Researcher: The target is an acyl carrier protein from Actinomycetes. Where does our nanobody sit on it?

Modeller: Across the N-terminal loop, the acidic end of a helix and the loop that follows. Every structure and binding effect here is a prediction, with no nanobody made or assayed.

Researcher: The target sequence is: MSPSPVVRTDAAGIADWLHGRIAAFADLAPDSFTDEARFTDLGFTSVYALVLCGEIEDTFGIEVEPNMIWDYPTVRELAAALAELP

The starting nanobody is: QVQLVESGGGLVQPGGSLRLSCAASGFGFTVRMMGWYRQAPGKQRELVARFSSTGSTKYADSVKGRFTISGDNAKNTVYLQMNSLKPEDTAVYYCNALVRFLGPPLEVANYWGQGTQVTVSS

Modelled complex:
Amino acid sequence: MSPSPVVRTDAAGIADWLHGRIAAFADLAPDSFTDEARFTDLGFTSVYALVLCGEIEDTFGIEVEPNMIWDYPTVRELAAALAELP
Amino acid sequence: QVQLVESGGGLVQPGGSLRLSCAASGFGFTVRMMGWYRQAPGKQRELVARFSSTGSTKYADSVKGRFTISGDNAKNTVYLQMNSLKPEDTAVYYCNALVRFLGPPLEVANYWGQGTQVTVSS
């Protein structure tokens, strides 16, 4: 059995997690963009937004609609929004 | 300390039904998601169904229309009704709960049940 690791749910912890997942999706070096970079500038498509929503739900148990990705279009903004959800 | 208590497995003929249940017990956490995974001999563990604290559900394609997941959030309990069972449903079924801890450090973690055998044999 391979349980998932423990993941932080404060804004900084979610931001770190998002940064790593986006780097992996976009095949980017983790130090090639900041948490202030807009997802559209990183090459995000609607497909990537759907994949990210699924990973957020799988990891944090938070239901995220794709419009939230566009409403909070940077790692920093999205992490802050997710950290405030119950 | 989070503990998962699951029940309901067994031996059934093809076309039969079983109902699995799982309860998360303990304190200091809330449950964000519960569900069922299964693992057949020689195969990787796969998602069967999951149920979020807001009532959203997700199913593996192979069980859609036959299995129904439901939950009672007040009891941190999830149920899996398995109808029209087939031999390929034979596996150990594991309850999973994604919990959020209420005290520092603020984290989520997955917990797993011990597994319950479901055998569908003609």
């Amino acid at each position: 059995m391979s349980p998932s690791p423990v993941v932080r749910t404060d804004a900084a912890g979610i931001a770190d997690w998002l940064h790593g997942r986006i780097a992996a999706f976009a095949d980017l070096a983790p130090d090639s963009f900041t948490d202030e970079a807009r997802f559209t500038d990183l090459g995000f498509t609607s497909v990537y937004a759907l994949v990210l929503c699924g990973e957020i739900e799988d990891t944090f148990g938070i239901e995220v609609e794709p419009n939230m990705i566009w409403d909070y279009p940077t790692v920093r903004e999205l992490a802050a929004a997710l950290a405030e959800l119950p | 300390q989070v503990q998962l208590v699951e029940s309901g497995g067994g031996l059934v003929q093809p076309g039969g039904s079983l109902r699995l249940s799982c309860a998360a017990s303990g304190f200091g956490f809330t449950v964000r998601m519960m569900g069922w995974y299964r693992q057949a001999p020689g195969k990787q563990r796969e998602l069967v169904a999951r149920f979020s604290s807001t009532g959203s559900t997700k199913y593996a394609d192979s069980v859609k229309g036959r299995f129904t997941i439901s939950g009672d959030n007040a009891k941190n309990t999830v149920y899996l009704q398995m109808n029209s069972l087939k031999p390929e449903d034979t596996a150990v079924y594991y309850c999973n709960a994604l919990v959020r801890f209420l005290g520092p450090p603020l984290e989520v973690a997955n917990y797993w049940g011990q597994g319950t055998q479901v055998t569908v044999s003609s």

Numbering is sequential along each chain, with no antibody scheme. How do they meet?

Modeller: The nanobody's CDR3 runs along target V6 to T9, pairing backbone with backbone. CDR1 lies by target F60 to I62, and CDR2 faces the target's acidic E57, D58 and E63.

Researcher: Each round mutates the working design, our best so far, and is compared with it. What does R50A+L98V do, in CDR2 and CDR3?

Modeller: It ranks worse. Nanobody R50 forms salt bridges with target E57 and D58, while L98 packs against target F60. Alanine removes the charge and valine shortens the reach. The variant has no reliable placement, and either loss could be responsible.

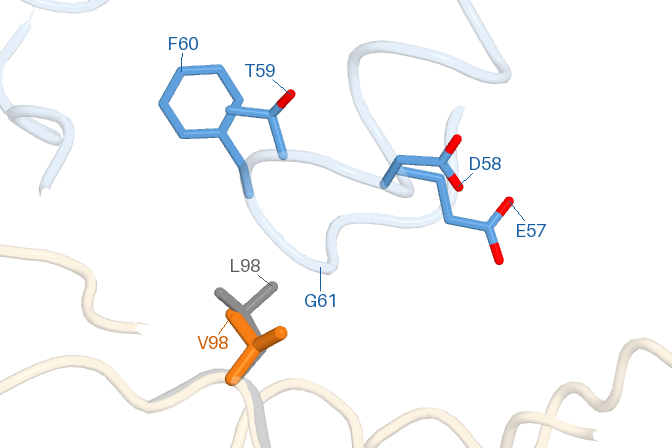
L98V overlaid on the earlier pose near target E57 to G61, with the old side chain gray, the new one orange and target residues blue. Throughout, dashed lines are the polar contacts of just the one model drawn; a bond that most other predictions lack is treated as absent in the text.

Researcher: And L98E alone?

Modeller: Predicted affinity falls, and the binding geometry becomes uncertain. A carboxylate is probably a poor substitute for leucine against target F60, especially with the target's own acids nearby.

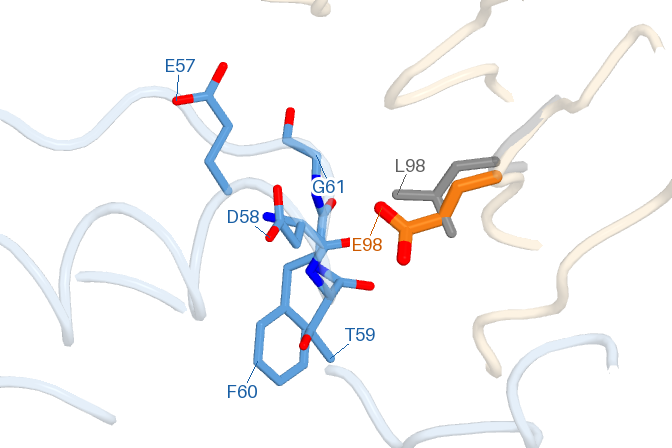
L98E overlaid on the earlier pose, with target E57 to G61.

Researcher: What about R32I+E107S, in CDR1 and CDR3?

Modeller: The pair scores below the working design. Nanobody R32 hydrogen-bonds to the backbone of target F60 and P86, which isoleucine's side chain cannot do. E107 lies along target V6, V7 and R8, where serine offers less surface. With no dependable complex, I can't separate the effects.

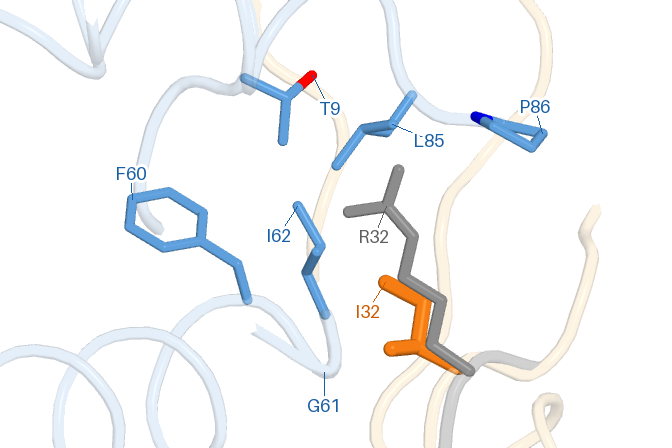
R32I overlaid on the earlier pose, with target F60, G61, I62 and P86.

Researcher: How does R50H+T54Y fare, both in CDR2?

Modeller: It is predicted to diminish binding, with no settled pose. Histidine is shorter than arginine and mostly neutral, so it may fail to hold target E57 and D58. Nanobody T54 only grazes target E63, but its bulkier replacement could also contribute.

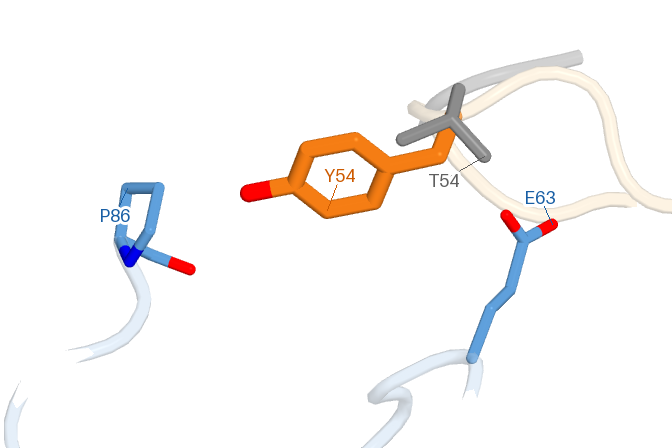
T54Y overlaid on the earlier pose, with target E63 and P86.

Researcher: What happens with N110I in CDR3?

Modeller: The modelled interface improves, so it enters the working design. The asparagine only brushes target P3 and S4, whereas I110 makes a backbone-to-backbone hydrogen bond with S4. Nanobody L98 also gains packing on target G61. Since the new bond uses the main chain, isoleucine may help by favoring an extended conformation.

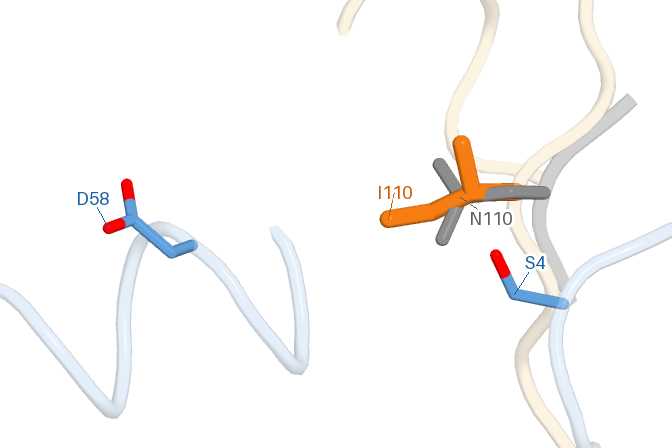
N110I with target S4 and D58.

Researcher: And R100M, also in CDR3?

Modeller: Predicted affinity falls sharply, and the nanobody can't be placed with confidence. R100 has only glancing contact with target T9, L85 and P86, so its contacts don't explain a loss this large.

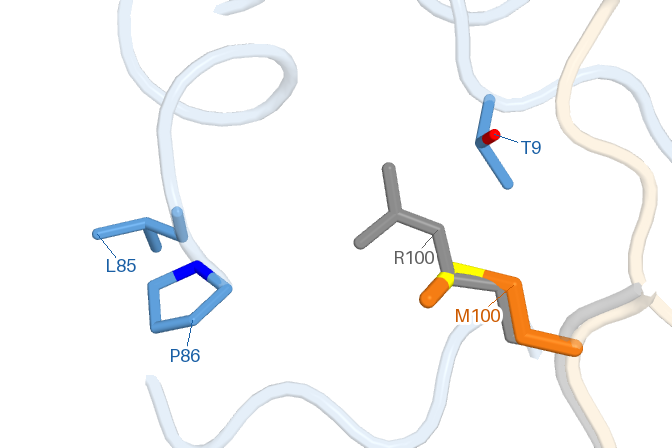
R100M overlaid on the earlier pose, with target T9, L85 and P86.

Researcher: What does L106I do in that loop?

Modeller: It ranks worse, leaving the pose in doubt. Nanobody L106 hydrogen-bonds to target T9 through its backbone. Isoleucine branches closer to the main chain, which may disturb the local shape those bonds need.

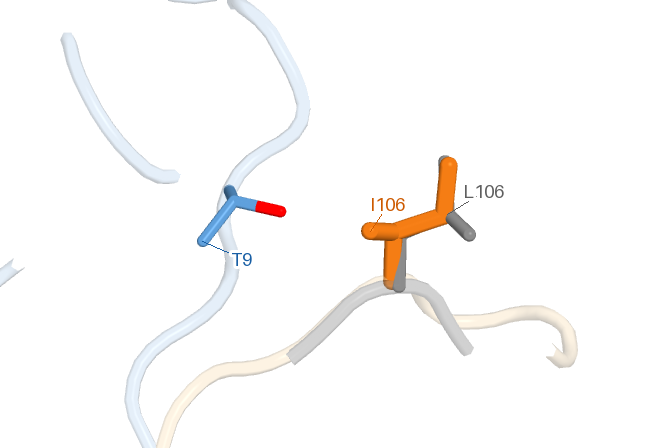
L106I with target T9.

Researcher: How about S56Y+R100S, in CDR2 and CDR3?

Modeller: That scores far below the working design. Nanobody S56 hydrogen-bonds to target E63, and tyrosine would put its hydroxyl much farther out. The lightly engaged R100 goes too. No convincing complex emerges, and neither mutation can be singled out.

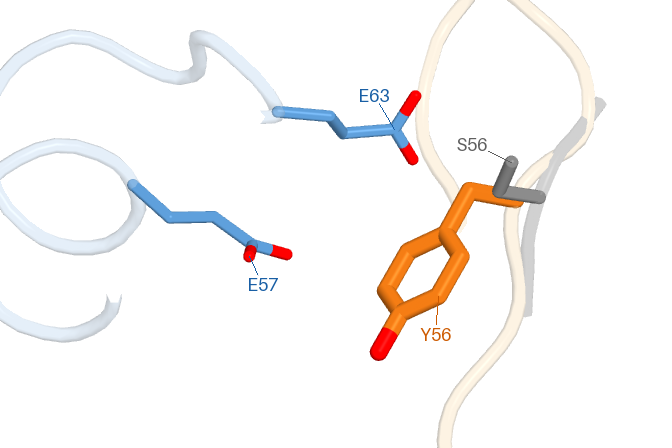
S56Y overlaid on the earlier pose, with target E57 and E63.

Researcher: And R50K+Y111D, in the same loops?

Modeller: The modelled interface deteriorates badly, with no trustworthy arrangement. Lysine keeps the charge but lacks arginine's broad guanidinium group, which may be needed to span target E57 and D58. Aspartate, meanwhile, replaces a nanobody ring that rests on target P3. Either could matter.

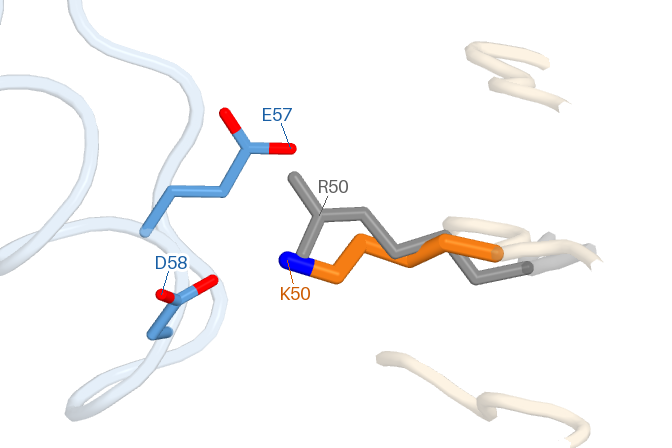
R50K overlaid on the earlier pose, with target E57 and D58.

Researcher: What comes of I110F?

Modeller: It ranks far worse. Phenylalanine could in principle keep the backbone bond to target S4, yet the placement becomes unreliable. Its large nonpolar ring may fit poorly here, so hydrophobicity alone seems insufficient.

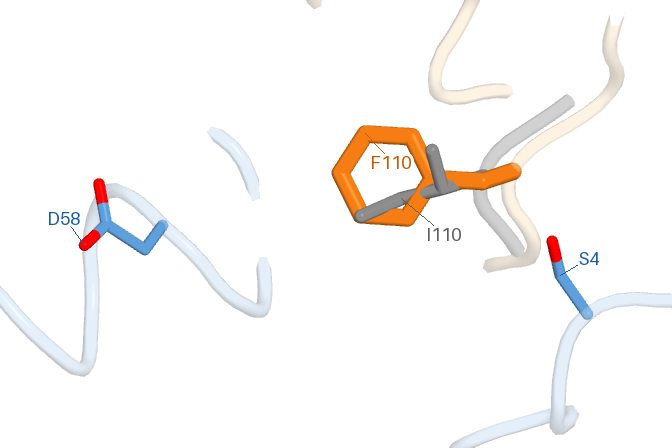
I110F with target S4 and D58.

Researcher: What about M33Q+R50N, in CDR1 and CDR2?

Modeller: Together they are predicted to diminish binding greatly. Nanobody M33 packs against target E57 and G61. Glutamine makes that position polar, while asparagine removes the charge behind R50's salt bridges. The pose is unresolved, and both changes are plausible causes.

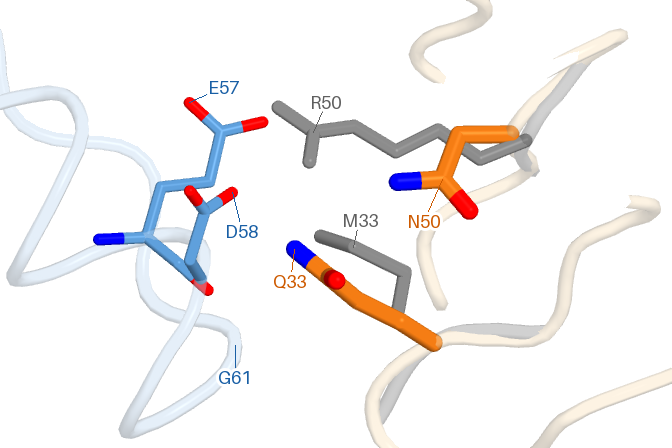
M33Q+R50N overlaid on the earlier pose, with target E57, D58 and G61.

Researcher: And T30Y+S52R, again in CDR1 and CDR2?

Modeller: It scores about level, and the working design stays. Nanobody position 30 makes no lasting target contact either way. S52's hydrogen bond to target E63 gives way to an arginine that forms a salt bridge with E57, bonds to the I62 backbone and packs on E63. Nanobody M33 loses its packing on E57, so gains and losses may cancel.

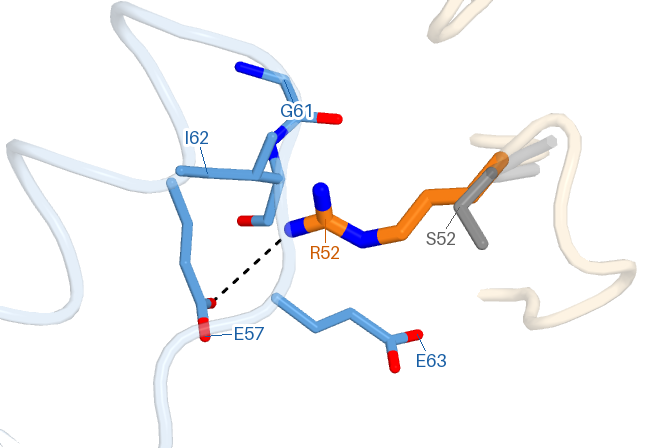
S52R with target E57, G61, I62 and E63.

Researcher: How does L98Q fare?

Modeller: Predicted affinity falls steeply, and no clear pose remains. Nanobody L98 now packs against target T59, F60 and G61. Glutamine is uncharged, so together with L98E this suggests that polarity itself suits the patch poorly.

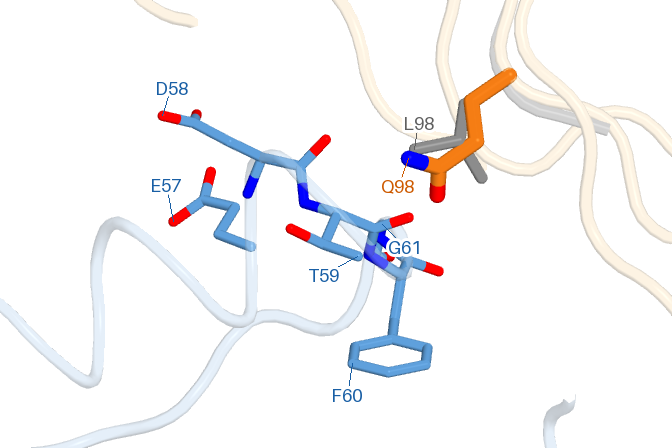
L98Q overlaid on the earlier pose, with target E57 to G61.

Researcher: What does L106P+E107V do in CDR3?

Modeller: It ranks far better, and both mutations are carried forward. Nanobody P106 keeps the backbone bonds to target T9 and adds packing on D10. V107 covers target V6, V7 and R8, as glutamate did. Proline may stiffen the loop in a useful shape and valine may favor an extended strand, but the gain belongs to the pair.

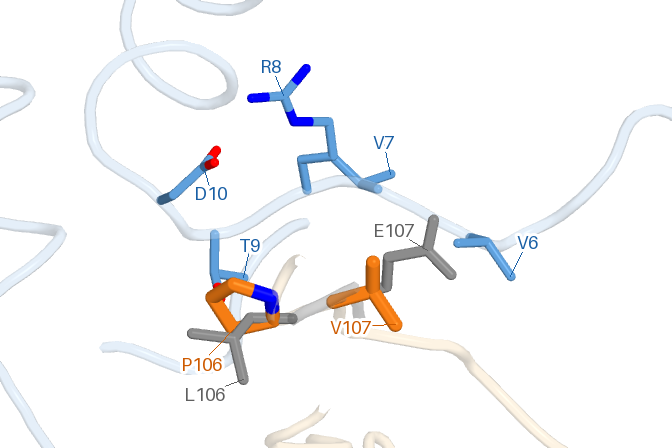
L106P+E107V with target V6 to D10.

Researcher: And their neighbors, P105Y+V108W?

Modeller: The modelled interface deteriorates severely. Nanobody P105 rests on target R8. V108 pairs its backbone with target V7 and packs against V7, T9 and F60. Tryptophan may crowd that space, and losing proline may loosen the loop. The uncertain pose can't tell us which.

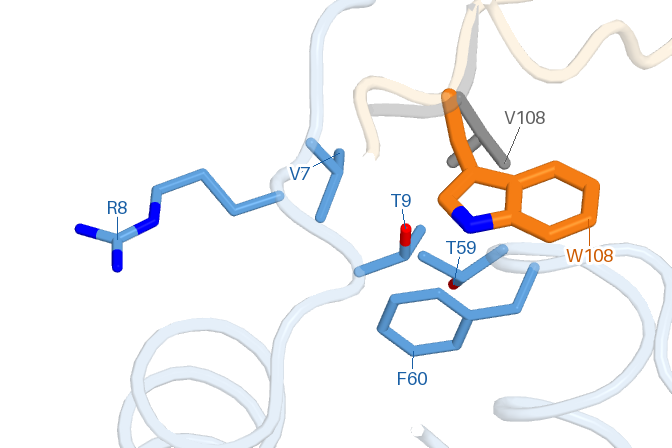
V108W overlaid on the earlier pose, with target V7, R8, T9, T59 and F60.

Researcher: What about S52F+R100S?

Modeller: This is predicted to boost binding, and both join the working design. Nanobody F52 trades serine's hydrogen bond to target E63 for packing across E57, G61 and E63, plausibly against their nonpolar portions. S100 has no persistent target contact. Nanobody K58 gains packing on target E57, and L98 on T59, while R32 loses G61, I62 and its bond to P86. The ring is a tempting explanation, though it isn't isolated. R100 is evidently dispensable in this combination.

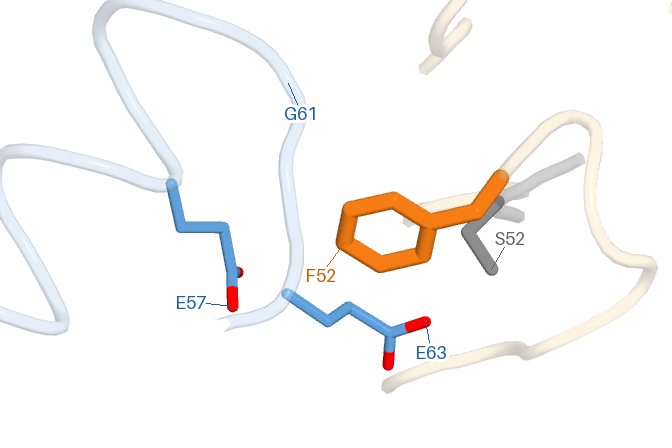
S52F with target E57, G61 and E63.

Researcher: How does P106I+Y111P do?

Modeller: It scores far below the working design, without a credible pose. Isoleucine replaces the proline that bonds to target T9 and packs on D10, echoing L106I. Nanobody Y111 has no stable target contact by now, but proline there could distort the base of CDR3.

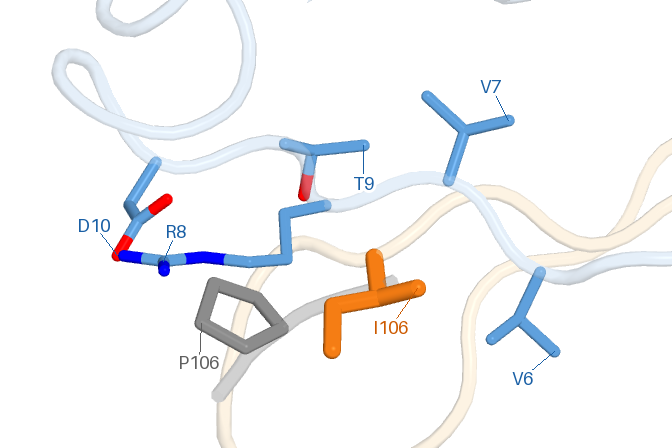
P106I overlaid on the earlier pose, with target V6 to D10.

Researcher: And V107E+I110H?

Modeller: Predicted affinity is essentially unchanged, so neither is kept. Nanobody E107 still packs along target V6 to R8. H110 retains the bond to target S4 and adds one to the D58 backbone. Nanobody R50 gains packing on target D58, and A109 on V6, but L98 loses G61 and V108 loses F60. This hints that P106 matters more than V107, although histidine could be masking a cost.

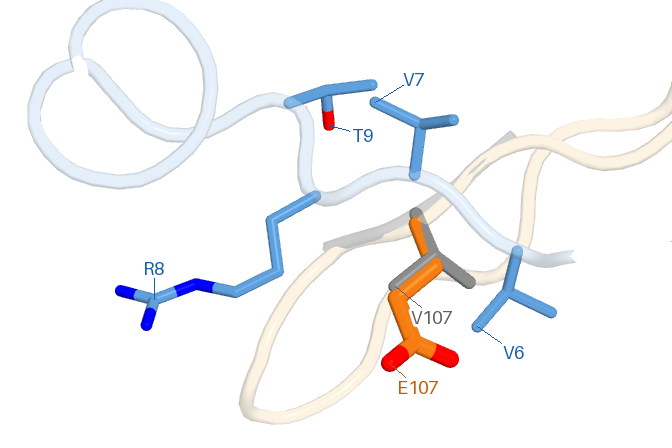
V107E with target V6 to T9.

Researcher: What does S56E do?

Modeller: It ranks worse. Nanobody S56 hydrogen-bonds to target E63. Glutamate still packs against E63 but loses that bond and brings negative charges together, so repulsion is the likely cause.

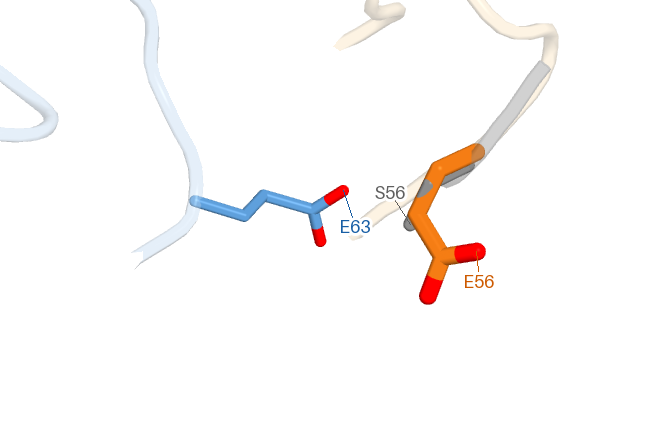
S56E with target E63.

Researcher: Which design comes out best overall?

Modeller: The one carrying S52F+R100S+L106P+E107V+N110I. It ranks far better than the start, and its interface is confidently predicted.

Its sequence is: QVQLVESGGGLVQPGGSLRLSCAASGFGFTVRMMGWYRQAPGKQRELVARFFSTGSTKYADSVKGRFTISGDNAKNTVYLQMNSLKPEDTAVYYCNALVSFLGPPPVVAIYWGQGTQVTVSS

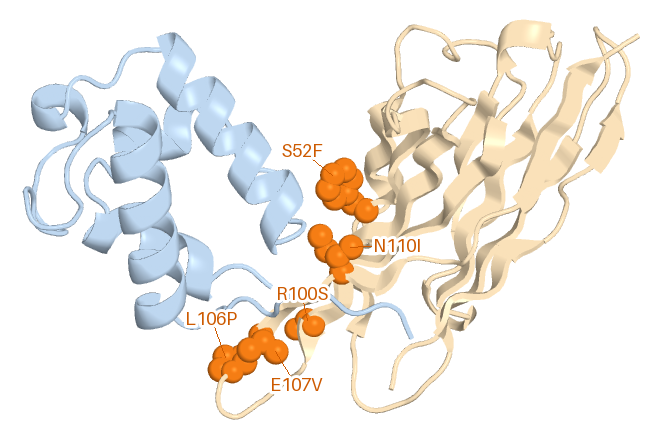
The final complex, with the target pale blue, the nanobody pale orange and side chains that differ from the start as orange spheres.

Researcher: So what does this target want from a binder?

Modeller: The predictions favor a CDR3 whose backbone bonds to target T9, V7 and S4, through nanobody P106, V108 and I110. Proline at 106 looks useful, while 107 appears to accept valine or glutamate. Target F60 is best served by aliphatic side chains, nanobody L98 and V108, with R32 bonding to its backbone and M33 covering neighboring G61.

At the acidic patch, they favor nanobody R50 pairing with target E57 and D58, supported by K58's salt bridge to E57. Every R50 replacement ranks worse, though each comes with another mutation. An aromatic F52 lies across target E57, G61 and E63, and a small hydrogen-bond donor, S56, suits E63.

On the nanobody, the predictions argue against polar residues at 98, an acid at 56, isoleucine at 106, phenylalanine at 110 and, less certainly, a bulky ring at 108.